Mutational analysis of a nanobody designed against caspase recruitment domain family member 18

The target was caspase recruitment domain family member 18.

Target sequence: MADKTLRKKRNLFIHSVGEGTINALLDDLLEDGVISQEEMYKVRYENSTVMDKARVLIDFVIGKGPRASQKFIKHLCEEDPELAWKLCLHL

Starting nanobody, numbered sequentially along the chain: QVQLQESGGGLVQPGGSLRLSCAASGSTIRGKLVGWYRQAPGKQREPVAISVNVRTTLYAEPVKGRFTISRDNAQNKVYLQMNSLKPEDTAVYYCWLGDLDRWQQSWGQGTQVTVSS

Predicted starting complex, target first:
Amino acid sequence: MADKTLRKKRNLFIHSVGEGTINALLDDLLEDGVISQEEMYKVRYENSTVMDKARVLIDFVIGKGPRASQKFIKHLCEEDPELAWKLCLHL
Amino acid sequence: QVQLQESGGGLVQPGGSLRLSCAASGSTIRGKLVGWYRQAPGKQREPVAISVNVRTTLYAEPVKGRFTISRDNAQNKVYLQMNSLKPEDTAVYYCWLGDLDRWQQSWGQGTQVTVSS
Repeated sequence: MADKTLRKKRNLFIHSVGEGTINALLDDLLEDGVISQEEMYKVRYENSTVMDKARVLIDFVIGKGPRASQKFIKHLCEEDPELAWKLCLHL
Repeated sequence: QVQLQESGGGLVQPGGSLRLSCAASGSTIRGKLVGWYRQAPGKQREPVAISVNVRTTLYAEPVKGRFTISRDNAQNKVYLQMNSLKPEDTAVYYCWLGDLDRWQQSWGQGTQVTVSS
């Protein structure tokens, strides 16, 4: 299931992602309704380091289950395909 | 059931070119990841080129500048143009489809590419 795949890749995502990709993912996931406005605000403004933002974001998505995780992976493949390649998130 | 059928493999001399084709049936490739993996004898299967969508492609470092992936969503096909072939490109090449909406992937049966004098 996609949420289990994200759990396996959690640490590598946190240590590899850039802030630009995080911001793109936030916009995509908010539009899809995967995250709320409050959750987007928390990731964007209540975490000072890129790694902390990444940690909070991926944990929100994992916690929402396999469908949310599938949407996250699809958006990541579209927004930052080089990172998706590095994480082996193409199944 | 998604089925992928490769064609275009063969024997070619170093410096030569081949074009691999993959016809998909049982599902559209539109909105899905499609690509090519290869497996040389004694090695693990590795990704070669992946088309994320009509605008975004990724290539393994050894093939950048020599290989070009393309997709035809209307005909449900994906292609790999392989130029400036080298002996180290010798492998079985597999068409691959990744359906992230269904969390499923599919593989072709493979086509042999042999680059040899």

All structures and outcomes described here were computed predictions, not experimental measurements.

The first mutant, Gly31Asn/Tyr59Phe/Leu100Ser, was predicted to perform far worse against the target than the starting design. Leu100 in CDR3 had rested against target Ile73, Lys74, Cys77 and Leu91, whereas binder Gly31 and Tyr59 had made little or no contact. The mutant could not be placed reliably. Loss of the nonpolar leucine was a plausible cause, though not isolated.

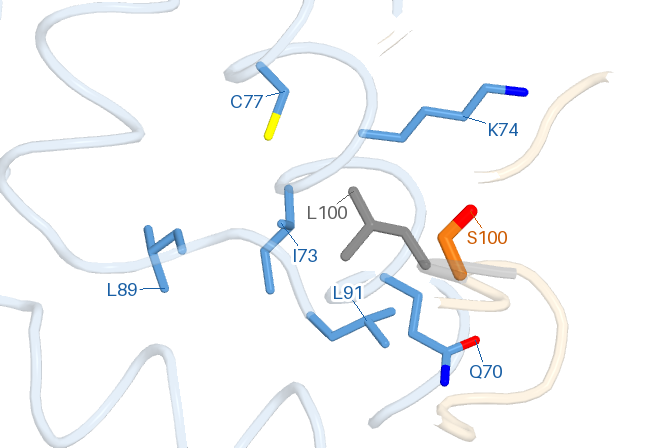
Leu100Ser, with the old side chain in gray, the new one in orange and target residues, including Ile73, Lys74, Cys77 and Leu91, in blue. Throughout, dashed lines are the polar contacts of just the one model drawn; the description keeps to bonds found in a majority of the models.

With Gly98Phe in CDR3, predicted binding held steady, and the starting design remained the current lead. The glycine had grazed target Leu91. The phenylalanine ring found no lasting partner, and binder Leu100 lost its contact with that same leucine.

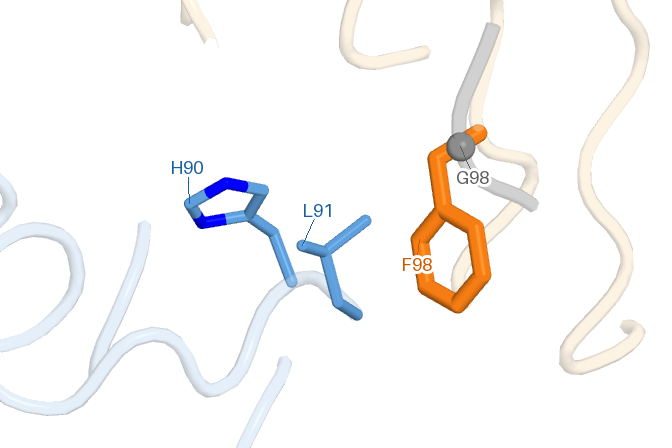
Gly98Phe beside target His90 and Leu91.

Once Gly98Arg was made, the binder was expected to grip more tightly, and this mutant became the current lead. Arginine hydrogen-bonded to the backbone of target His90 and Leu91, suggesting that a long donor suited the target's C-terminal tail. Binder Tyr37 exchanged its hydrogen bond to target His90 for contact with Leu91, which binder Leu100 and Trp103 released.

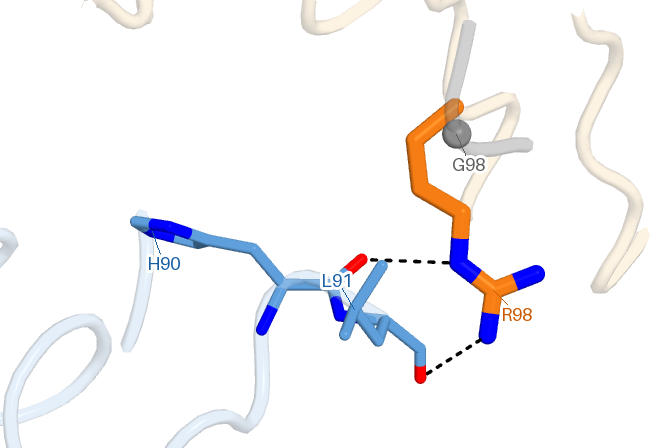
Gly98Arg beside target His90 and Leu91.

The modelled grip of the Leu100Val mutant loosened relative to the current lead. Leucine had lain against target Lys74 and Cys77, while the shorter, branched valine met Gln70, Ile73 and Lys74. Binder Trp96 also lost target Leu91. In this pose, the lost contacts may have outweighed gains such as the restored hydrogen bond from binder Tyr37.

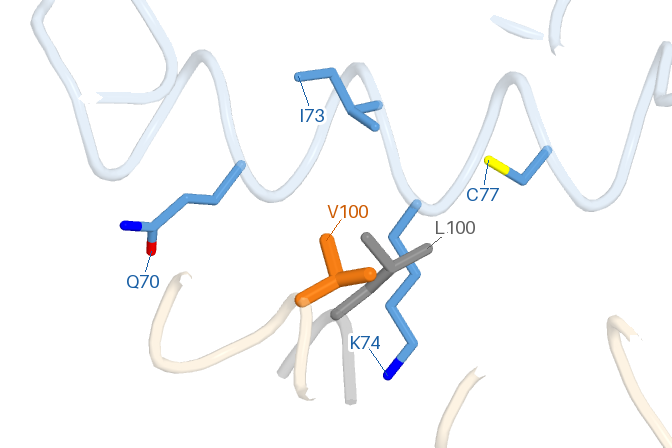
Leu100Val with target Gln70, Ile73, Lys74 and Cys77.

Predicted binding after Ile50Leu/Leu100Glu/Trp103Gln was much weaker. Ile50 had contacted target Trp85 and His90, Leu100 target Lys74 and Cys77, and Trp103 target Ala2, Gln70 and Ile73. No dependable complex emerged. Making two hydrophobic CDR3 residues polar probably removed useful packing, although the mutations could not be judged separately.

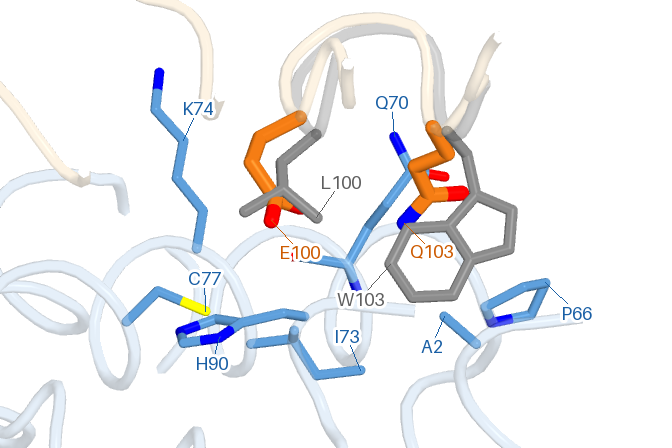
Leu100Glu and Trp103Gln, superimposed on the earlier design's pose, near target Ala2, Gln70, Ile73, Lys74 and Cys77.

The Arg55Gly/Leu100Val mutant was computed to perform worse than the current lead. Position 55 in CDR2 had no regular partner before or after. Valine met only target Gln70, giving up the leucine's contacts with Lys74 and Cys77, and the decline agreed with that of Leu100Val alone.

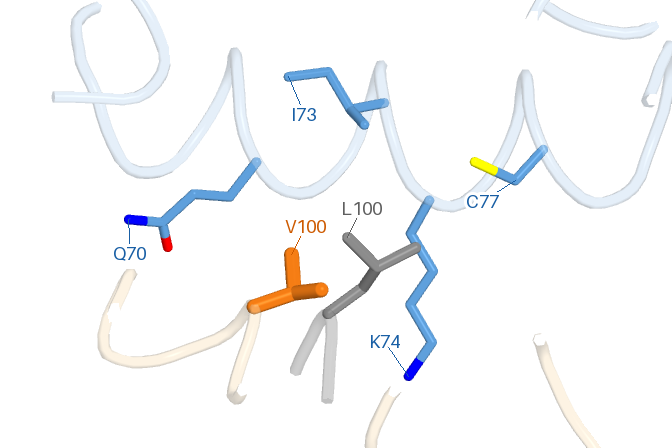
Leu100Val near target Gln70, Ile73, Lys74 and Cys77.

With Ile50Gly/Leu58Ile/Arg98Phe, predicted binding improved, and all three mutations passed into the current lead. The pose shifted. Gly50 only brushed target Trp85, where isoleucine had engaged both Trp85 and His90. Ile58 kept target Glu82 and Trp85 but lost Pro81, and Phe98 traded the arginine's hydrogen bonds for nonpolar contact with target Leu91. Binder Leu33 moved from target His90 to Cys88, framework Pro47 moved from target Trp85 to Leu89, and binder Val52 gained target Pro81. Removing the side chain at 50 may have let the binder settle differently around the bulky tryptophan, but no mutation could be credited individually.

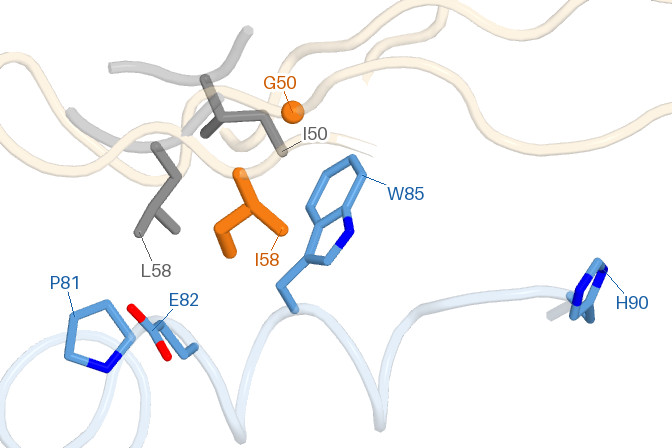
Leu58Ile and Ile50Gly with target Pro81, Glu82, Trp85 and His90.

Once Gly50Ile and Trp103Phe were made, the binder was expected to hold far more loosely than the current lead. The smaller ring at 103 retained target Met1, Ala2 and Gln70 but lost Thr5 and Ile73. Ile50 pressed against target Trp85 again, and the recently gained contacts of binder Leu33, Pro47 and Val52 disappeared. Either mutation could have been costly.

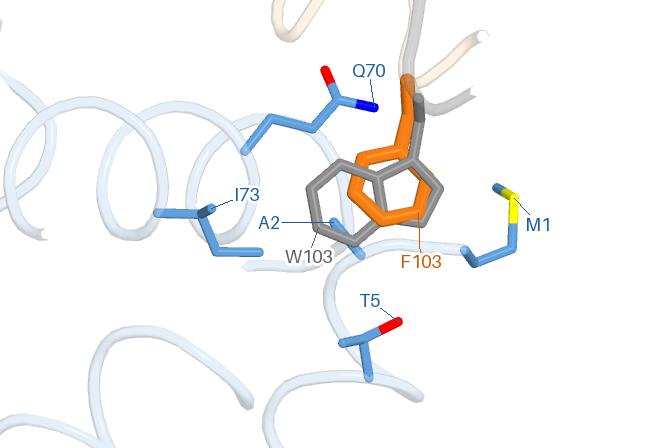
Trp103Phe with target Met1, Ala2, Thr5, Gln70 and Ile73.

The modelled grip of the Arg55Gly mutant neither tightened nor loosened appreciably, and the arginine was kept. Neither residue engaged the target consistently, which probably explained the tolerance.

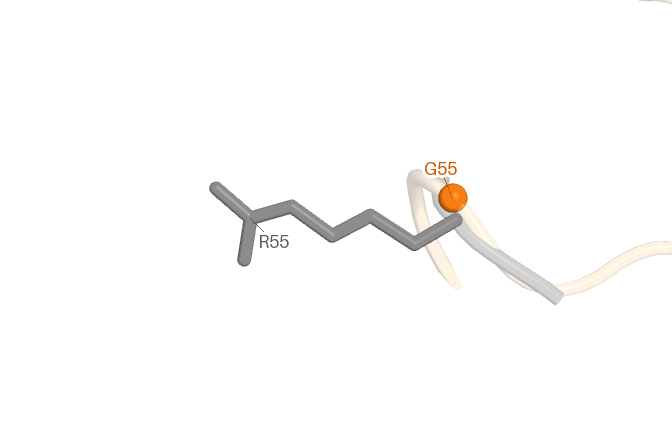
Arg55Gly, with no target residue near enough to be drawn.

Computed binding after Leu100Tyr/Asp101Val was much weaker. In the current lead, both positions formed backbone hydrogen bonds to target Gln70, and Asp101 made a salt bridge with target Lys74. All of these were lost. Tyr100 leaned on the lysine and Val101 merely skimmed the glutamine, apparently a poor substitute for polar pairing with this helix.

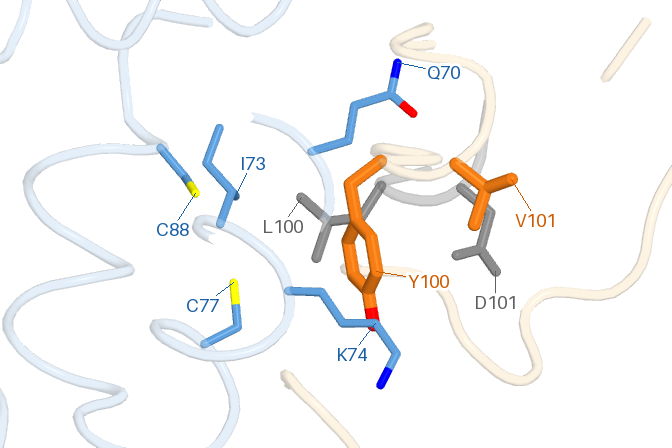
Leu100Tyr and Asp101Val with target Gln70, Ile73, Lys74, Cys77 and Cys88.

The Val52Lys mutant was predicted to perform far worse than the current lead. This CDR2 valine had nestled among target Cys77, Pro81 and Trp85, whereas lysine made only glancing contact with Cys77 and Glu78 and formed no salt bridge. The nonpolar patch seemed to prefer a compact hydrophobic residue to a long, charged one.

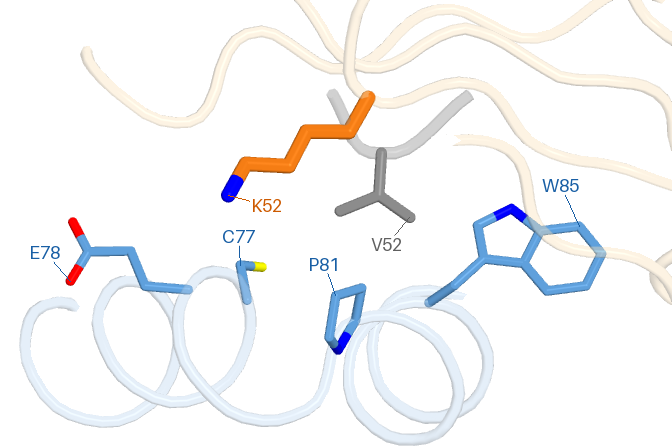
Val52Lys with target Cys77, Glu78, Pro81 and Trp85.

With Phe98Leu/Asp101Thr/Trp103Thr, predicted binding worsened sharply. Phe98 had covered target Leu91, Asp101 had paired with target Gln70 and Lys74, and Trp103 had spanned the target's N-terminus, Gln70 and Ile73. The mutant's placement was too uncertain to interpret, but removing two aromatic rings and a charge plausibly left CDR3 poorly anchored.

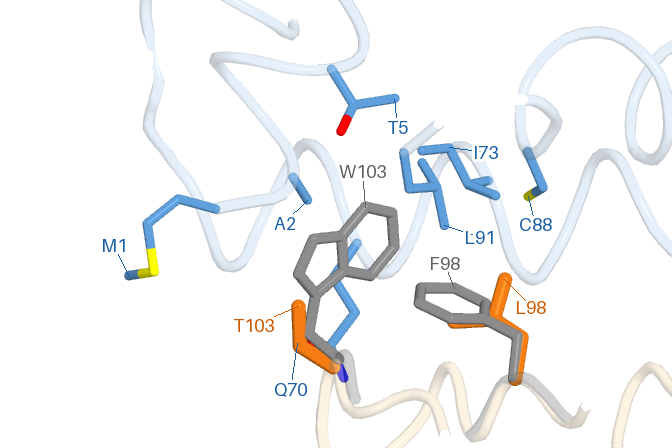
Trp103Thr and Phe98Leu, superimposed on the earlier design's pose, near target Met1, Ala2, Thr5, Gln70, Ile73 and Leu91.

Once Leu33Phe, Val34Leu and Gln105Leu were made, the binder was expected to grip more loosely than the current lead. Phe33 in CDR1 kept target Cys88 and added Cys77, Ala84 and Trp85. Leu34 lost the valine's faint contact with target Trp85, while Leu105 engaged target Leu91 more fully than glutamine had. These changes, mostly gains, did not explain the decline.

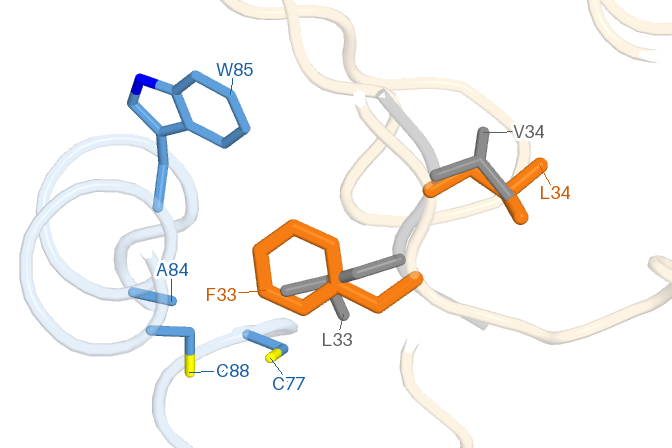
Leu33Phe and Val34Leu with target Cys77, Ala84, Trp85 and Cys88.

The modelled grip of the Gly50Asn/Thr56Ser/Asp101Glu mutant loosened greatly. Asn50 lay against target Trp85, which binder Val52 lost, and Ser56 gave up the threonine's contact with target Pro81. Glu101 preserved the negative charge but neither the salt bridge to target Lys74 nor the backbone hydrogen bond to Gln70. Side-chain length may therefore have mattered at 101, although the accompanying mutations could also have displaced it.

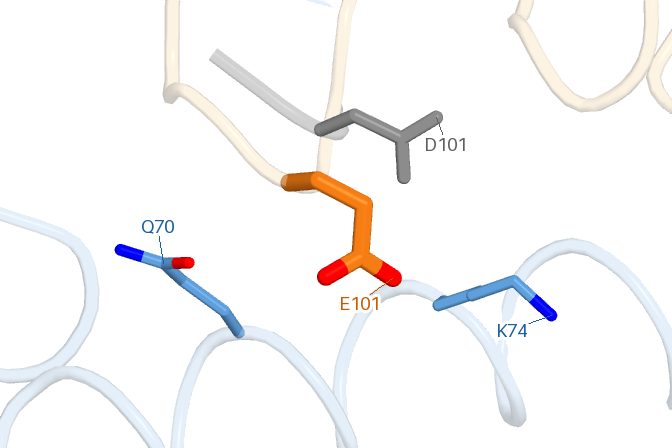
Asp101Glu with target Gln70 and Lys74.

Predicted binding after Val54Ala/Leu100Val was stronger, and this mutant became the current lead. Position 54 had no persistent contact in either form. Val100 kept the backbone hydrogen bond to target Gln70 and added packing against Ile73 and Lys74. Binder Arg55 gained a salt bridge with target Glu78, while binder Leu33 and Gln105 gained target Cys77 and Leu91, respectively. Because Leu100Val had been unfavorable earlier, its effect probably depended on the shifted pose or on Val54Ala, which might itself have supplied the gain.

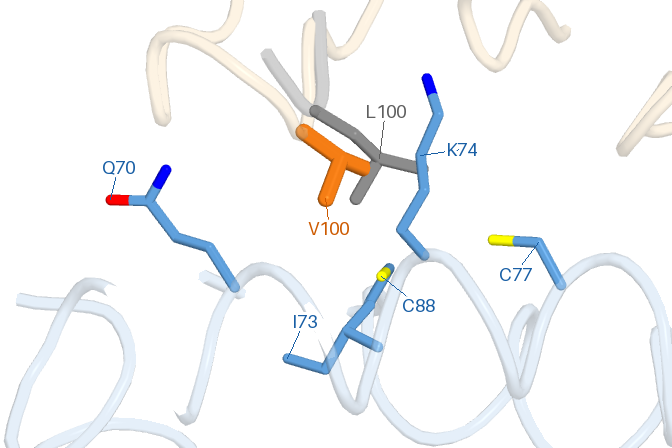
Leu100Val with target Gln70, Ile73, Lys74, Cys77 and Cys88.

The Val34Thr/Gly50Val mutant was computed to perform far worse than the current lead. Thr34 lost a marginal contact with target Trp85, while Val50 pressed against that ring. Binder Pro47 returned from target Leu89 to Trp85, and binder Leu33 and Val52 lost target Cys88 and Trp85, respectively. Similar rearrangements had accompanied isoleucine and asparagine at 50, suggesting that a side chain there obstructed the shifted pose.

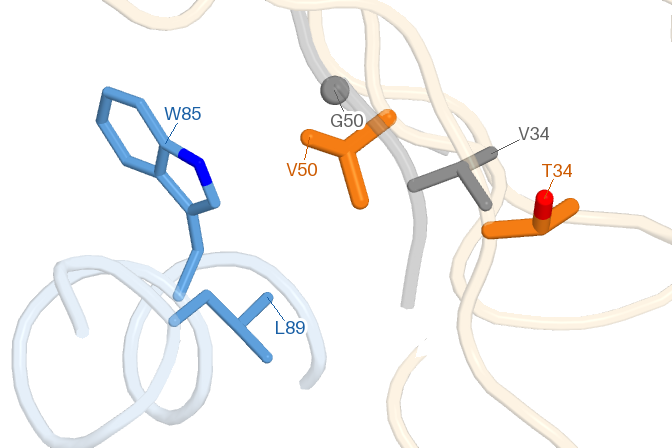
Gly50Val and Val34Thr with target Trp85 and Leu89.

The best design overall carried Ile50Gly, Val54Ala, Leu58Ile, Gly98Phe and Leu100Val. It was predicted to bind far better than the starting nanobody, and its interface was modelled with confidence.

Final sequence: QVQLQESGGGLVQPGGSLRLSCAASGSTIRGKLVGWYRQAPGKQREPVAGSVNARTTIYAEPVKGRFTISRDNAQNKVYLQMNSLKPEDTAVYYCWLFDVDRWQQSWGQGTQVTVSS

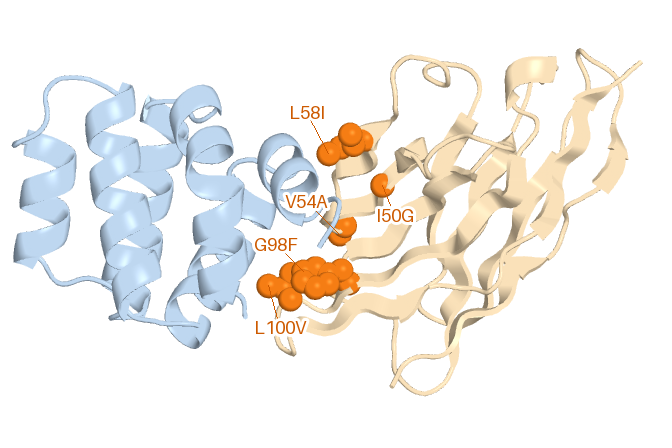
The whole final complex, with the target in pale blue, the binder in pale orange and side chains that differ from the start as orange spheres.

Taken together, the predictions favored a largely hydrophobic interface supported by a few polar anchors. In CDR3, they favored a large aromatic Trp103 across the target's N-terminus, Gln70 and Ile73, a short acidic Asp101 against target Lys74, and an aliphatic residue at 100, with backbone hydrogen bonds from 100 and 101 to target Gln70. The preference at 98 depended on context: arginine suited the target's terminal backbone in the earlier pose, and phenylalanine covered target Cys88 and Leu91 in the final one.

Along the target's Cys77 to Leu89 stretch, the favored binder presented nonpolar Leu33, Pro47, Val52, Ile58 and Trp96, with Gly50 apparently leaving room for target Trp85. Binder Thr56 met target Pro81, Asn53 hydrogen-bonded to the backbone of target Cys77, and Arg55, dispensable earlier, paired with target Glu78.

The predictions argued most directly against lysine at binder position 52. On the less certain evidence of combined mutations, they also disfavored restoring a side chain at 50, placing serine, glutamate or tyrosine at 100, replacing Asp101 and shrinking Trp103. Added contacts alone did not ensure better predicted binding, and mutations rejected in one pose were worth retesting in another.